Engineer: The target is a glutamine amidotransferase from Salinarimonas.

Target sequence: MSEDLHRRIAVLLPDGFADWEVGMLAASAREQFGADIRYLTPTGEDVVSIGGLRARADGRFGEASEAAPDALVVCGSDAWVTGDLDIAPLLRAEYERGTVVAVICAATVQAARAGLFADRAHTSNGRAWLLDVVPGYAGADHYREGGEAVCDRRVVSAPGTAPATFAAETMALLYPGAPGLEETLAMLRAAR

Starting nanobody, numbered sequentially along the chain: QVQLVETGGGSVQAGDSLTLSCAASERISSLKFLGWYRQVPGKEREPVAALLVGFDIINYADSVEGRFTISRDNAKNTMYLRMSSLKPEDTAVYYCAALALNEDGRAYVYWGQGTQVTVSS

This is the structural model for those sequences.
């Protein structure tokens, strides 16, 4: 028997994106399972990471839904806090379509603004930090400490210091029961 | 398309050893995953031993750890399962499986036809 494990992953990269946060996920999904990774930027122009890496976009944020991705992965950047970027409607629309929504670091602000943490276990860079940036967001009483990624009903959230468990939780949603998944997750979790 | 052929099954006594082979039609060094699964009639197929090829990471089911060893010979395009200290509970049809990327860039899982292992008390 053969099974098609094709997955499409849209990765959102604002300017100043945190280089380390999404690479383990994207590389593992692409190399192990042949995932189609598309990197999107706010306007479709090049962005520069914290580490100085210049990323060429495959498209803009507004095009994220066009390929009906299996996951929408939002990399952290201070731009989510200090700028006027608003992807809350996109996150809500994709969640409603069944898309895995994964947010790391400052990207968790956008999920909080989208209301995706209402009655949902989640985490971020810090409980106090998230409340300060998004006062009164729905779901604060479901915040989880622990320093690792949290997954609840197709929404993955993580501090910027937990790229490996962020990758592992997202991969588990994309490839449930696939041969090689458990070994890939073990490798990711060993990297911490 | 990857073809997998298991050999080496048979009937043995508890405490005996047996080695299964899985010959692949393509280079096993180019595959993403190689593994052994087993199935008892009326139950779901369960993992036994697994190899993540690119990282050379190996996992075993708890019930076989310390007794079974997965290995490979890239030159012969063959994976092995060496089974020692066999128990009646190891009686099952054993399957090899592979994960590979096809021409279209998509990942597919391939299964062999299976080989019977029977362990008598």
């Amino acid at each position: 028997m053969s099974e098609d494990l094709h997955r499409r992953i849209a990765v959102l990269l604002p300017d100043g994106f945190a280089d380390w946060e999404v690479g383990m996920l994207a590389a593992s999904a692409r190399e192990q399972f042949g995932a189609d990774i598309r990197y999107l930027t706010p306007t479709g122009e090049d962005v520069v990471s914290i580490g100085g890496l210049r990323a060429r976009a495959d498209g803009r944020f507004g095009e994220a839904s066009e390929a009906a991705p299996d996951a929408l992965v939002v990399c952290g950047s201070d731009a989510w806090v200090t700028g006027d970027l608003d992807i809350a409607p996109l996150l809500r629309a994709e969640y409603e379509r069944g898309t895995v929504v994964a947010v790391i670091c400052a990207a968790t602000v956008q999920a909080a603004r989208a209301g995706l943490f209402a009655d949902r276990a989640h985490t971020s860079n810090g409980r106090a930090w998230l409340l300060d940036v998004v006062p009164g967001y729905a779901g604060a009483d479901h915040y989880r400490e622990g320093g690792e990624a949290v997954c609840d009903r197709r929404v993955v959230s993580a501090p910027g210091t937990a790229p490996a468990t962020f990758a592992a939780e997202t991969m588990a949603l994309l490839y449930p029961g696939a041969p090689g998944l458990e070994e890939t997750l073990a490798m990711l979790r060993a990297a911490r | 398309q990857v073809q997998l052929v298991e050999t080496g099954g048979g009937s043995v006594q508890a405490g005996d050893s047996l080695t299964l082979s899985c010959a692949a039609s393509e280079r096993i060094s180019s595959l993403k995953f190689l593994g052994w699964y087993r199935q008892v009639p009326g139950k779901e197929r369960e993992p036994v031993a697994a190899l993540l090829v690119g990282f050379d990471i190996i996992n075993y089911a708890d019930s076989v750890e310390g007794r079974f060893t997965i290995s490979r010979d890239n030159a012969k395009n063959t994976m092995y399962l060496r089974m020692s200290s066999l128990k009646p509970e190891d009686t099952a049809v054993y399957y090899c499986a592979a994960l590979a990327l096809n021409e279209d860039g998509r990942a597919y899982v391939y299964w062999g036809q299976g080989t019977q292992v029977t362990v008598s008390s």

Analyst: Every structure and every change in binding discussed here is a prediction, and none is a measurement.

Engineer: The first edit is F to W at position 33, in the binder's CDR1. The phenylalanine rests against target P179 and G180. What happens?

Analyst: Predicted affinity increases greatly, and this design becomes the parent for further edits. W33 keeps both loop contacts and also reaches target E183, packing against it and forming a hydrogen bond. The likely advantage is that tryptophan offers a broader ring and an NH donor, which phenylalanine lacks.

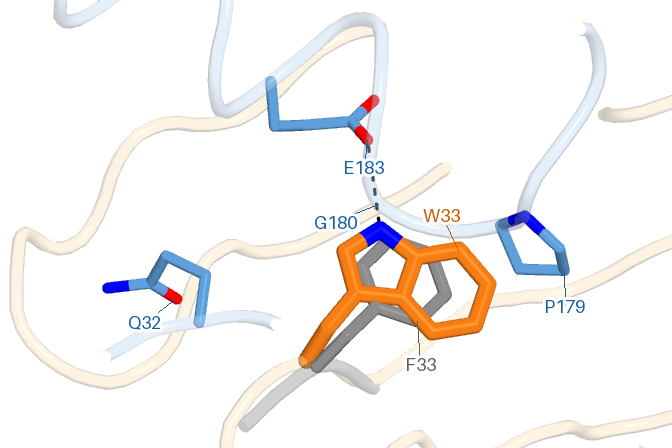
F to W at position 33, with the old side chain gray, the new one orange, and target Q32, P179, G180 and E183 blue. These views use one predicted model apiece and draw its polar contacts as dashes; the discussion ignores those that don't recur across predictions.

Engineer: Next door, binder K32 forms a salt bridge with target E31. What about K to Y at position 32?

Analyst: There is a large decrease in predicted affinity, so K32 stays. The complex cannot be modelled reliably, which leaves the tyrosine's contacts unknown. Losing the positive partner for E31 is a plausible cause, though the ring's bulk could also matter.

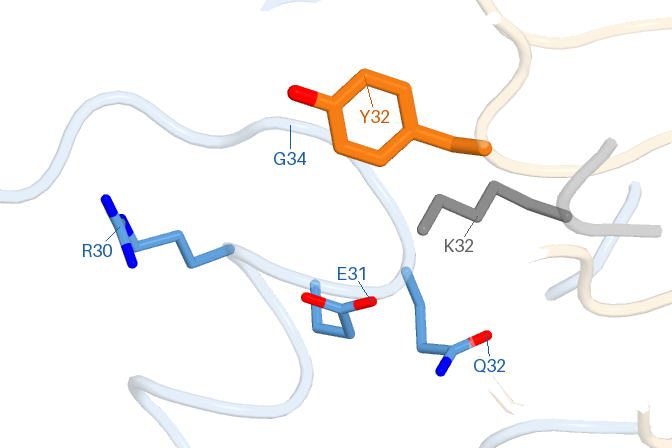
K to Y at position 32, with target R30, E31, Q32 and G34.

Engineer: In CDR2, A50 lies against target E183. How does A to G at position 50 fare?

Analyst: Predicted affinity increases, making this the new parent. G50 only grazes E183, and binder N59 loses its hydrogen bond to that glutamate. Those losses don't explain a gain, but removing the methyl group may relieve crowding against the target helix.

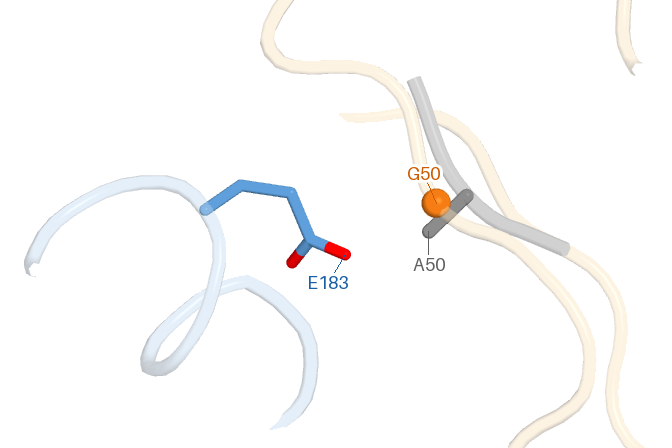
A to G at position 50, with target E183.

Engineer: In CDR3, Y108 contacts target S2 and D4. What does Y to F at position 108 do?

Analyst: It leaves predicted affinity about the same, and the parent keeps tyrosine. F108 has no stable contact with the target, while binder L101 gains one with target G34. The tyrosine's contacts with the target's N-terminus appear to contribute little.

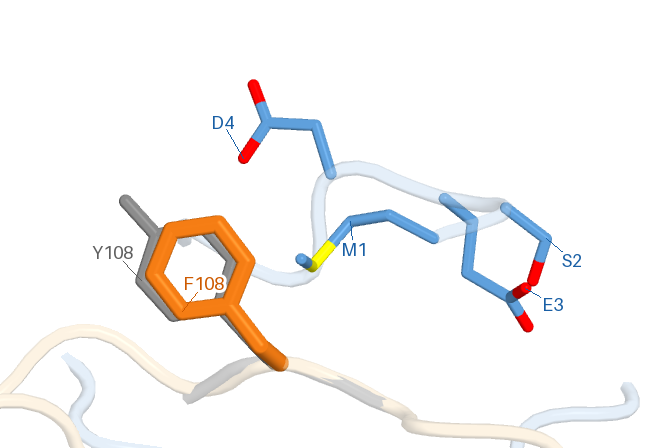
Y to F at position 108, with target M1, S2, E3 and D4.

Engineer: Binder R106 leans on target H6. What follows from R to F at position 106?

Analyst: Predicted affinity decreases, and the edit is dropped. F106 still lies against H6, so that contact doesn't account for the difference. Arginine's positive charge may suit the acidic stretch nearby, where it pairs with target D4 in the starting design.

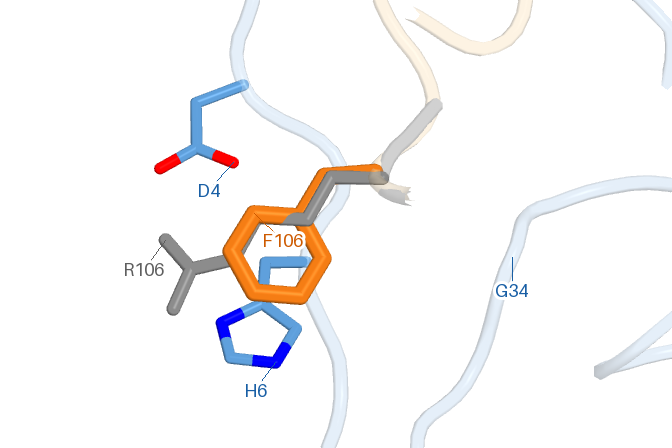
R to F at position 106, with target D4, H6 and G34.

Engineer: Now two edits together: G to N at position 50 and V to T at position 109. G50 only brushes target E183. V109 contacts target L5 and P179 and shares a backbone hydrogen bond with target E3. What is the result?

Analyst: Predicted affinity decreases sharply, and neither edit is kept. There is no dependable model of the new contacts. Asparagine could crowd E183, and threonine puts a hydroxyl into a nonpolar contact, but this design cannot separate the two effects.

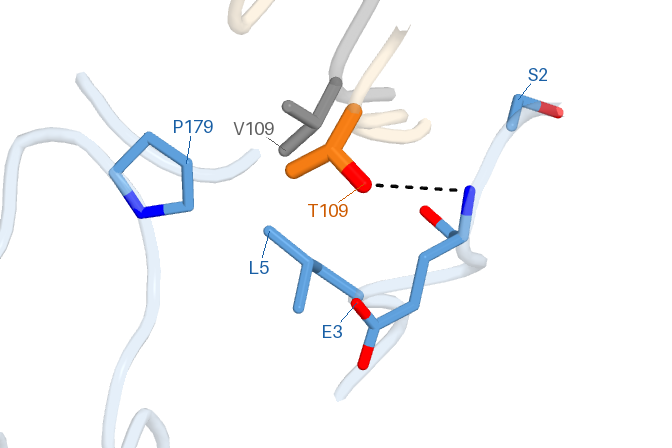
V to T at position 109, with target S2, E3, L5 and P179.

Engineer: Binder L51 has only a glancing contact with target E183. How about L to F at position 51?

Analyst: That decreases predicted affinity, so leucine remains. F51 is just as marginal at the interface, and binder R106 gains a salt bridge with target D4. The contacts don't explain the loss; perhaps the larger ring disturbs how CDR2 packs within the nanobody.

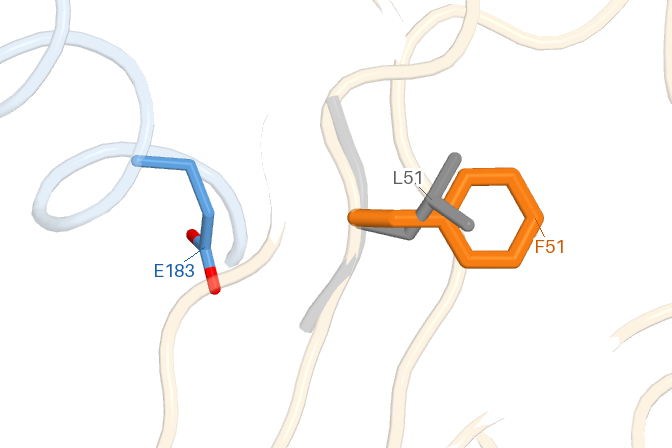
L to F at position 51, with target E183.

Engineer: Binder Y110 sits against target S2. What comes of Y to F at position 110?

Analyst: Predicted affinity is essentially unchanged, and the parent stands. F110 keeps the contact with S2, which suggests that the ring is enough and the hydroxyl adds little.

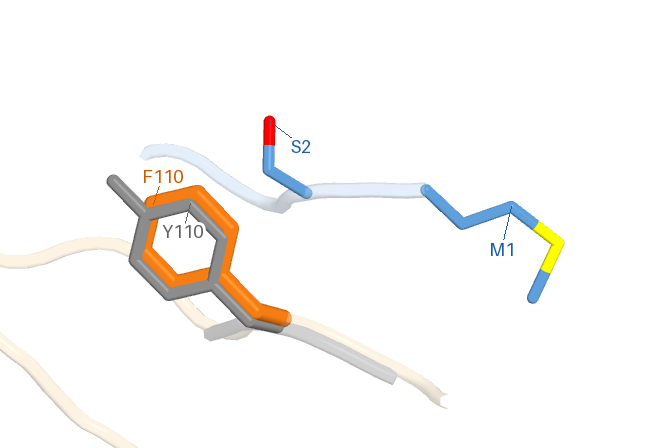
Y to F at position 110, with target M1 and S2.

Engineer: Take F to L at position 55 with R to D at position 106. F55 touches target M187, and R106 touches target H6. How does the pair do?

Analyst: The pair decreases predicted affinity and is set aside. L55 still meets M187, but D106 hardly reaches H6, and binder V109 loses contact with target L5. A negative charge may be unwelcome near the acidic N-terminus, although the smaller side chain at 55 could share the blame.

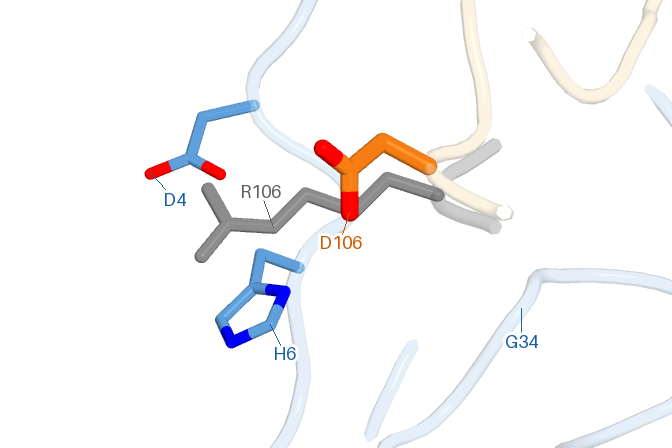
R to D at position 106, with target D4, H6 and G34.

Engineer: What about G to R at position 54 with I to V at position 57? G54 has no consistent target contact, and I57 rests on target M187.

Analyst: Predicted affinity increases, and both edits enter the parent. R54 forms a salt bridge with target E31, while V57 holds on to M187. Elsewhere, binder L101 and Y108 pick up target G34 and E3 respectively, and binder V109 loses target L5. The new charge pair is an appealing explanation, but neither edit is tested alone.

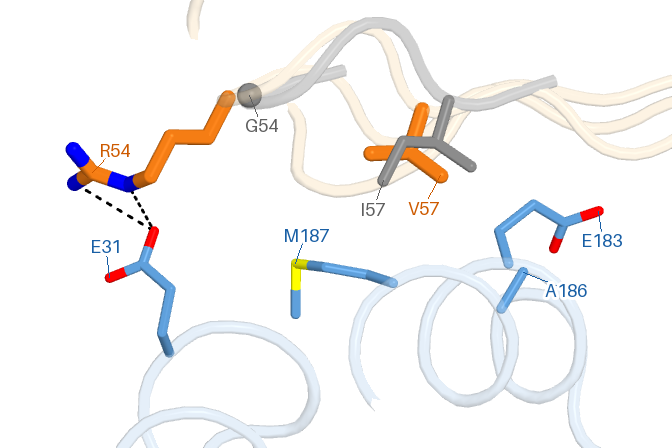
G to R at position 54 and I to V at position 57, with target E31, E183, A186 and M187.

Engineer: In this parent, the backbone of G50 hydrogen bonds to target E183. What happens with G to A at position 50, restoring the starting residue?

Analyst: Predicted affinity decreases, so glycine stays. A50 packs against E183 and binder N59 regains its hydrogen bond there, but the backbone bond is gone, as is the contact between binder framework residue Y37 and target P179. Even a methyl group seems to hold E183 away from the backbone.

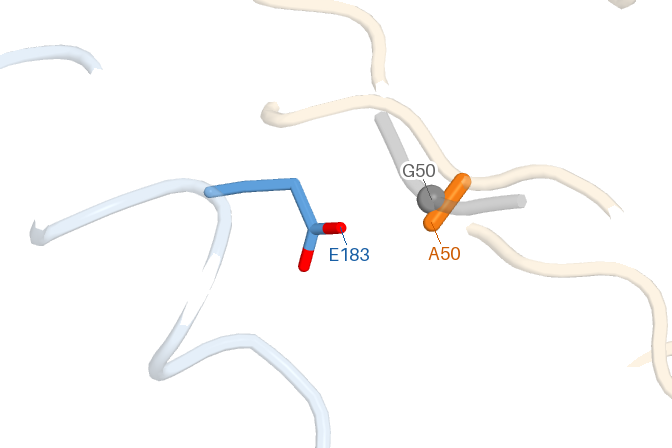
G to A at position 50, with target E183.

Engineer: Binder I58 scarcely meets target E183, and binder Y108 now lies against target E3. What do I to T at position 58 and Y to S at position 108 do together?

Analyst: They make no appreciable difference to predicted affinity and are not carried forward. T58 stays at the fringe of E183, and S108 has no lasting target contact. Binder K32 also stops packing against target E31, and binder Y37 against target P179. As before, position 108 looks tolerant.

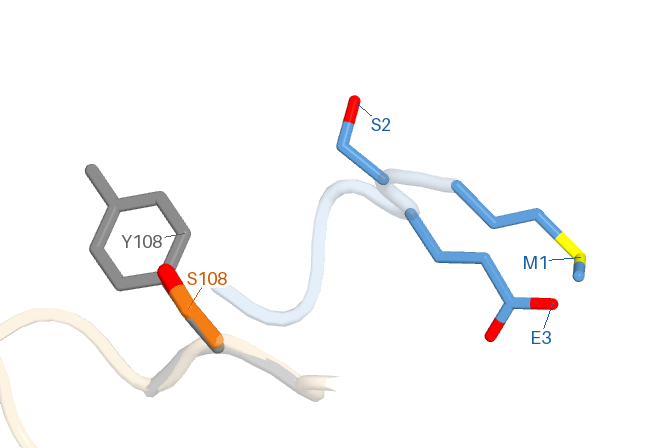
Y to S at position 108, with target M1, S2 and E3.

Engineer: E103, in CDR3, makes no regular contact with the target. And E to D at position 103?

Analyst: Predicted affinity holds roughly level, and the parent is retained. D103 doesn't engage the target either. Binder K32 loses its packing with target E31, and binder R106 is no longer near the like charge of target R8. Shortening an acidic side chain outside the interface probably matters little.

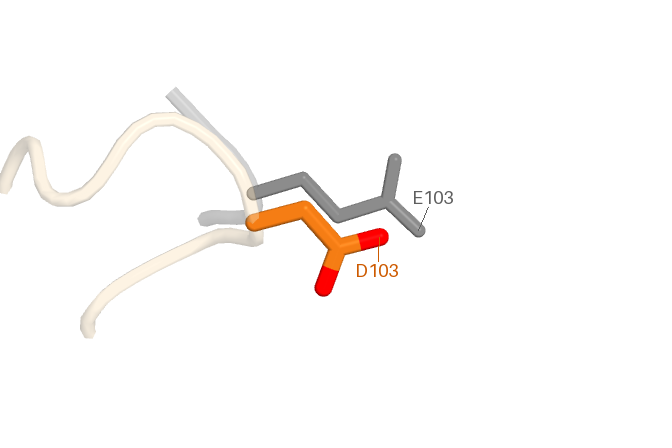
E to D at position 103, with no target residue close enough to be drawn.

Engineer: Consider V to W at position 57 with R to H at position 106. V57 contacts target M187, while R106 contacts target H6 and sits near the positive target R8. How does that turn out?

Analyst: There is a decrease in predicted affinity, and both edits are discarded. W57 spreads across target A186, M187 and A190, and H106 adds a hydrogen bond to its contact with H6. Packing against target E31 passes from binder K32 to R54. The mostly neutral histidine may give up a useful charge, or the tryptophan may fit awkwardly. Either way, added contacts need not improve a design.

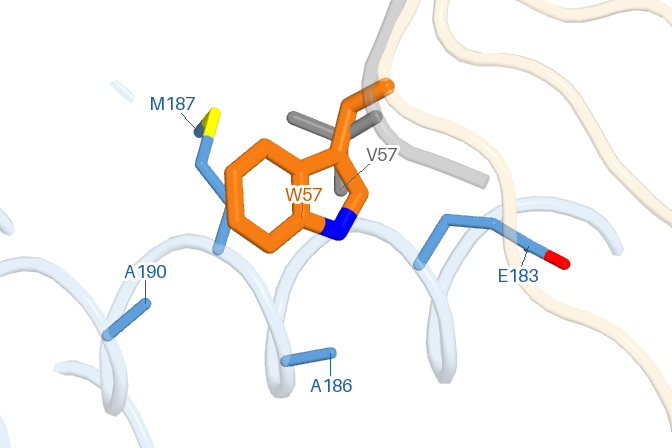
V to W at position 57, with target E183, A186, M187 and A190.

Engineer: Back to binder G50 and its backbone hydrogen bond with target E183. What does G to S at position 50 give?

Analyst: A steep decrease in predicted affinity, so the parent is unchanged. S50 makes its own hydrogen bond to E183, and binder R54 gains packing with target E31. However, binder Y37 loses target P179, and binder Y108 loses target E3. A side-chain bond apparently cannot replace the close approach that glycine allows.

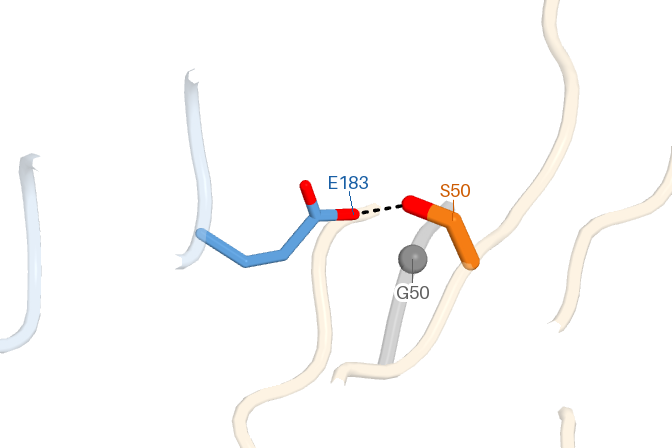
G to S at position 50, with target E183.

Engineer: And G to I at position 50, starting from that same backbone bond to target E183?

Analyst: Predicted affinity again decreases greatly, and G50 is kept. No trustworthy placement of the binder emerges. Since alanine and serine also do worse than glycine, lack of room is a likelier cause than polarity.

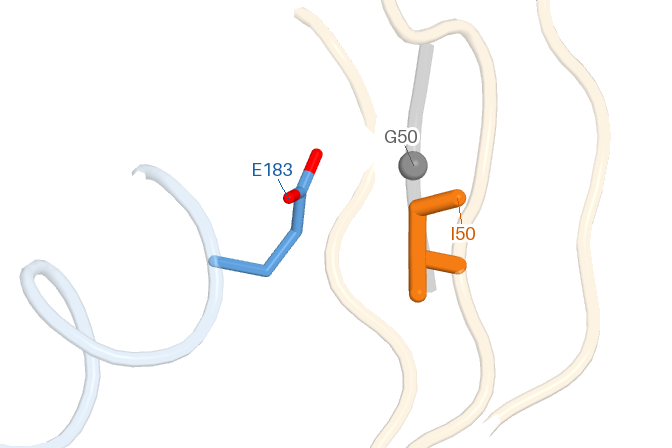
G to I at position 50, with target E183.

Engineer: What about R to K at position 106, where the arginine lies against target H6 and near target R8?

Analyst: Predicted affinity stays about where it is, and the parent keeps arginine. K106 preserves the H6 contact, though binder Y37 loses target P179. Lysine is tolerated where phenylalanine is not, which supports a preference for a long, positively charged side chain.

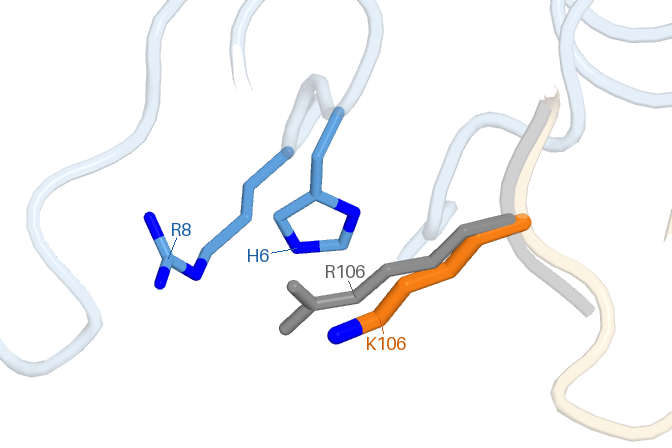
R to K at position 106, with target H6 and R8.

Engineer: Binder A107 nestles against the target's L5 and F33. What is the effect of A to L at position 107?

Analyst: It decreases predicted affinity by a wide margin, so alanine stays. L107 touches the same residues, but packing is lost between binder K32 and target E31, binder L101 and target G34, and binder Y108 and target E3. The larger side chain probably acts as a wedge, loosening the interface around it.

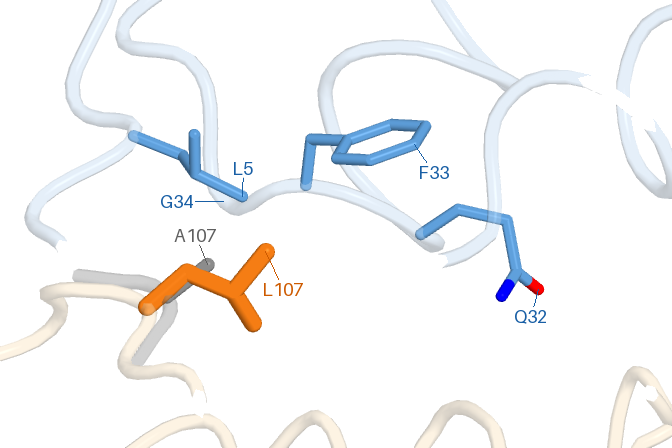
A to L at position 107, with target L5, Q32, F33 and G34.

Engineer: Which design is best overall?

Analyst: The one carrying F to W at position 33, A to G at position 50, G to R at position 54 and I to V at position 57. Its predicted affinity is far higher than that of the starting design, and its interface is modelled with confidence.

Its sequence: QVQLVETGGGSVQAGDSLTLSCAASERISSLKWLGWYRQVPGKEREPVAGLLVRFDVINYADSVEGRFTISRDNAKNTMYLRMSSLKPEDTAVYYCAALALNEDGRAYVYWGQGTQVTVSS

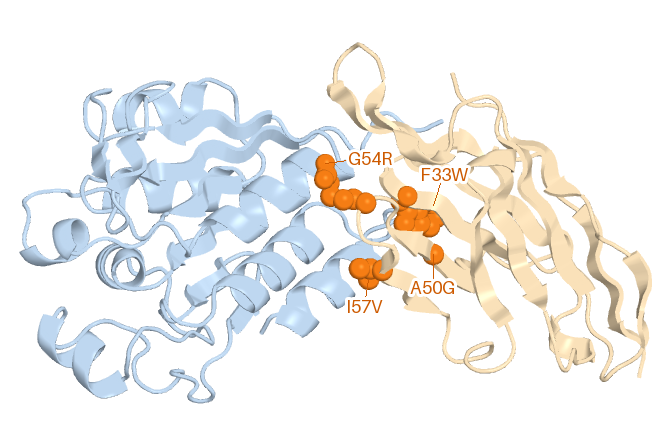
The whole final complex, with the target pale blue, the binder pale orange and the side chains that differ from the start as orange spheres.

Engineer: So what does this target want from a binder?

Analyst: Around target P179, G180 and E183, the predictions favor tryptophan at binder position 33, for its broad ring and hydrogen bond, and glycine at 50, which seems to let E183 reach the backbone. Opposite target E31 they favor positive charge, from K32 and probably R54, although R54 is only seen together with V57.

Nonpolar side chains carry much of the remaining modelled interface. Binder L52, F55 and V57 cover target M187, binder L99, L101 and a small A107 gather around target F33, and binder Y37 and V109 meet target P179. Beside target H6, position 106 does about equally well with arginine or lysine. Binder positions 58, 103, 108 and 110 tolerate the edits tried.

The predictions argue against adding a side chain at 50, enlarging 51 or 107, or trading the positive charge at 32 or 106 for an aromatic ring. They favor a close fit with complementary charges, and extra bulk only where there is room for it.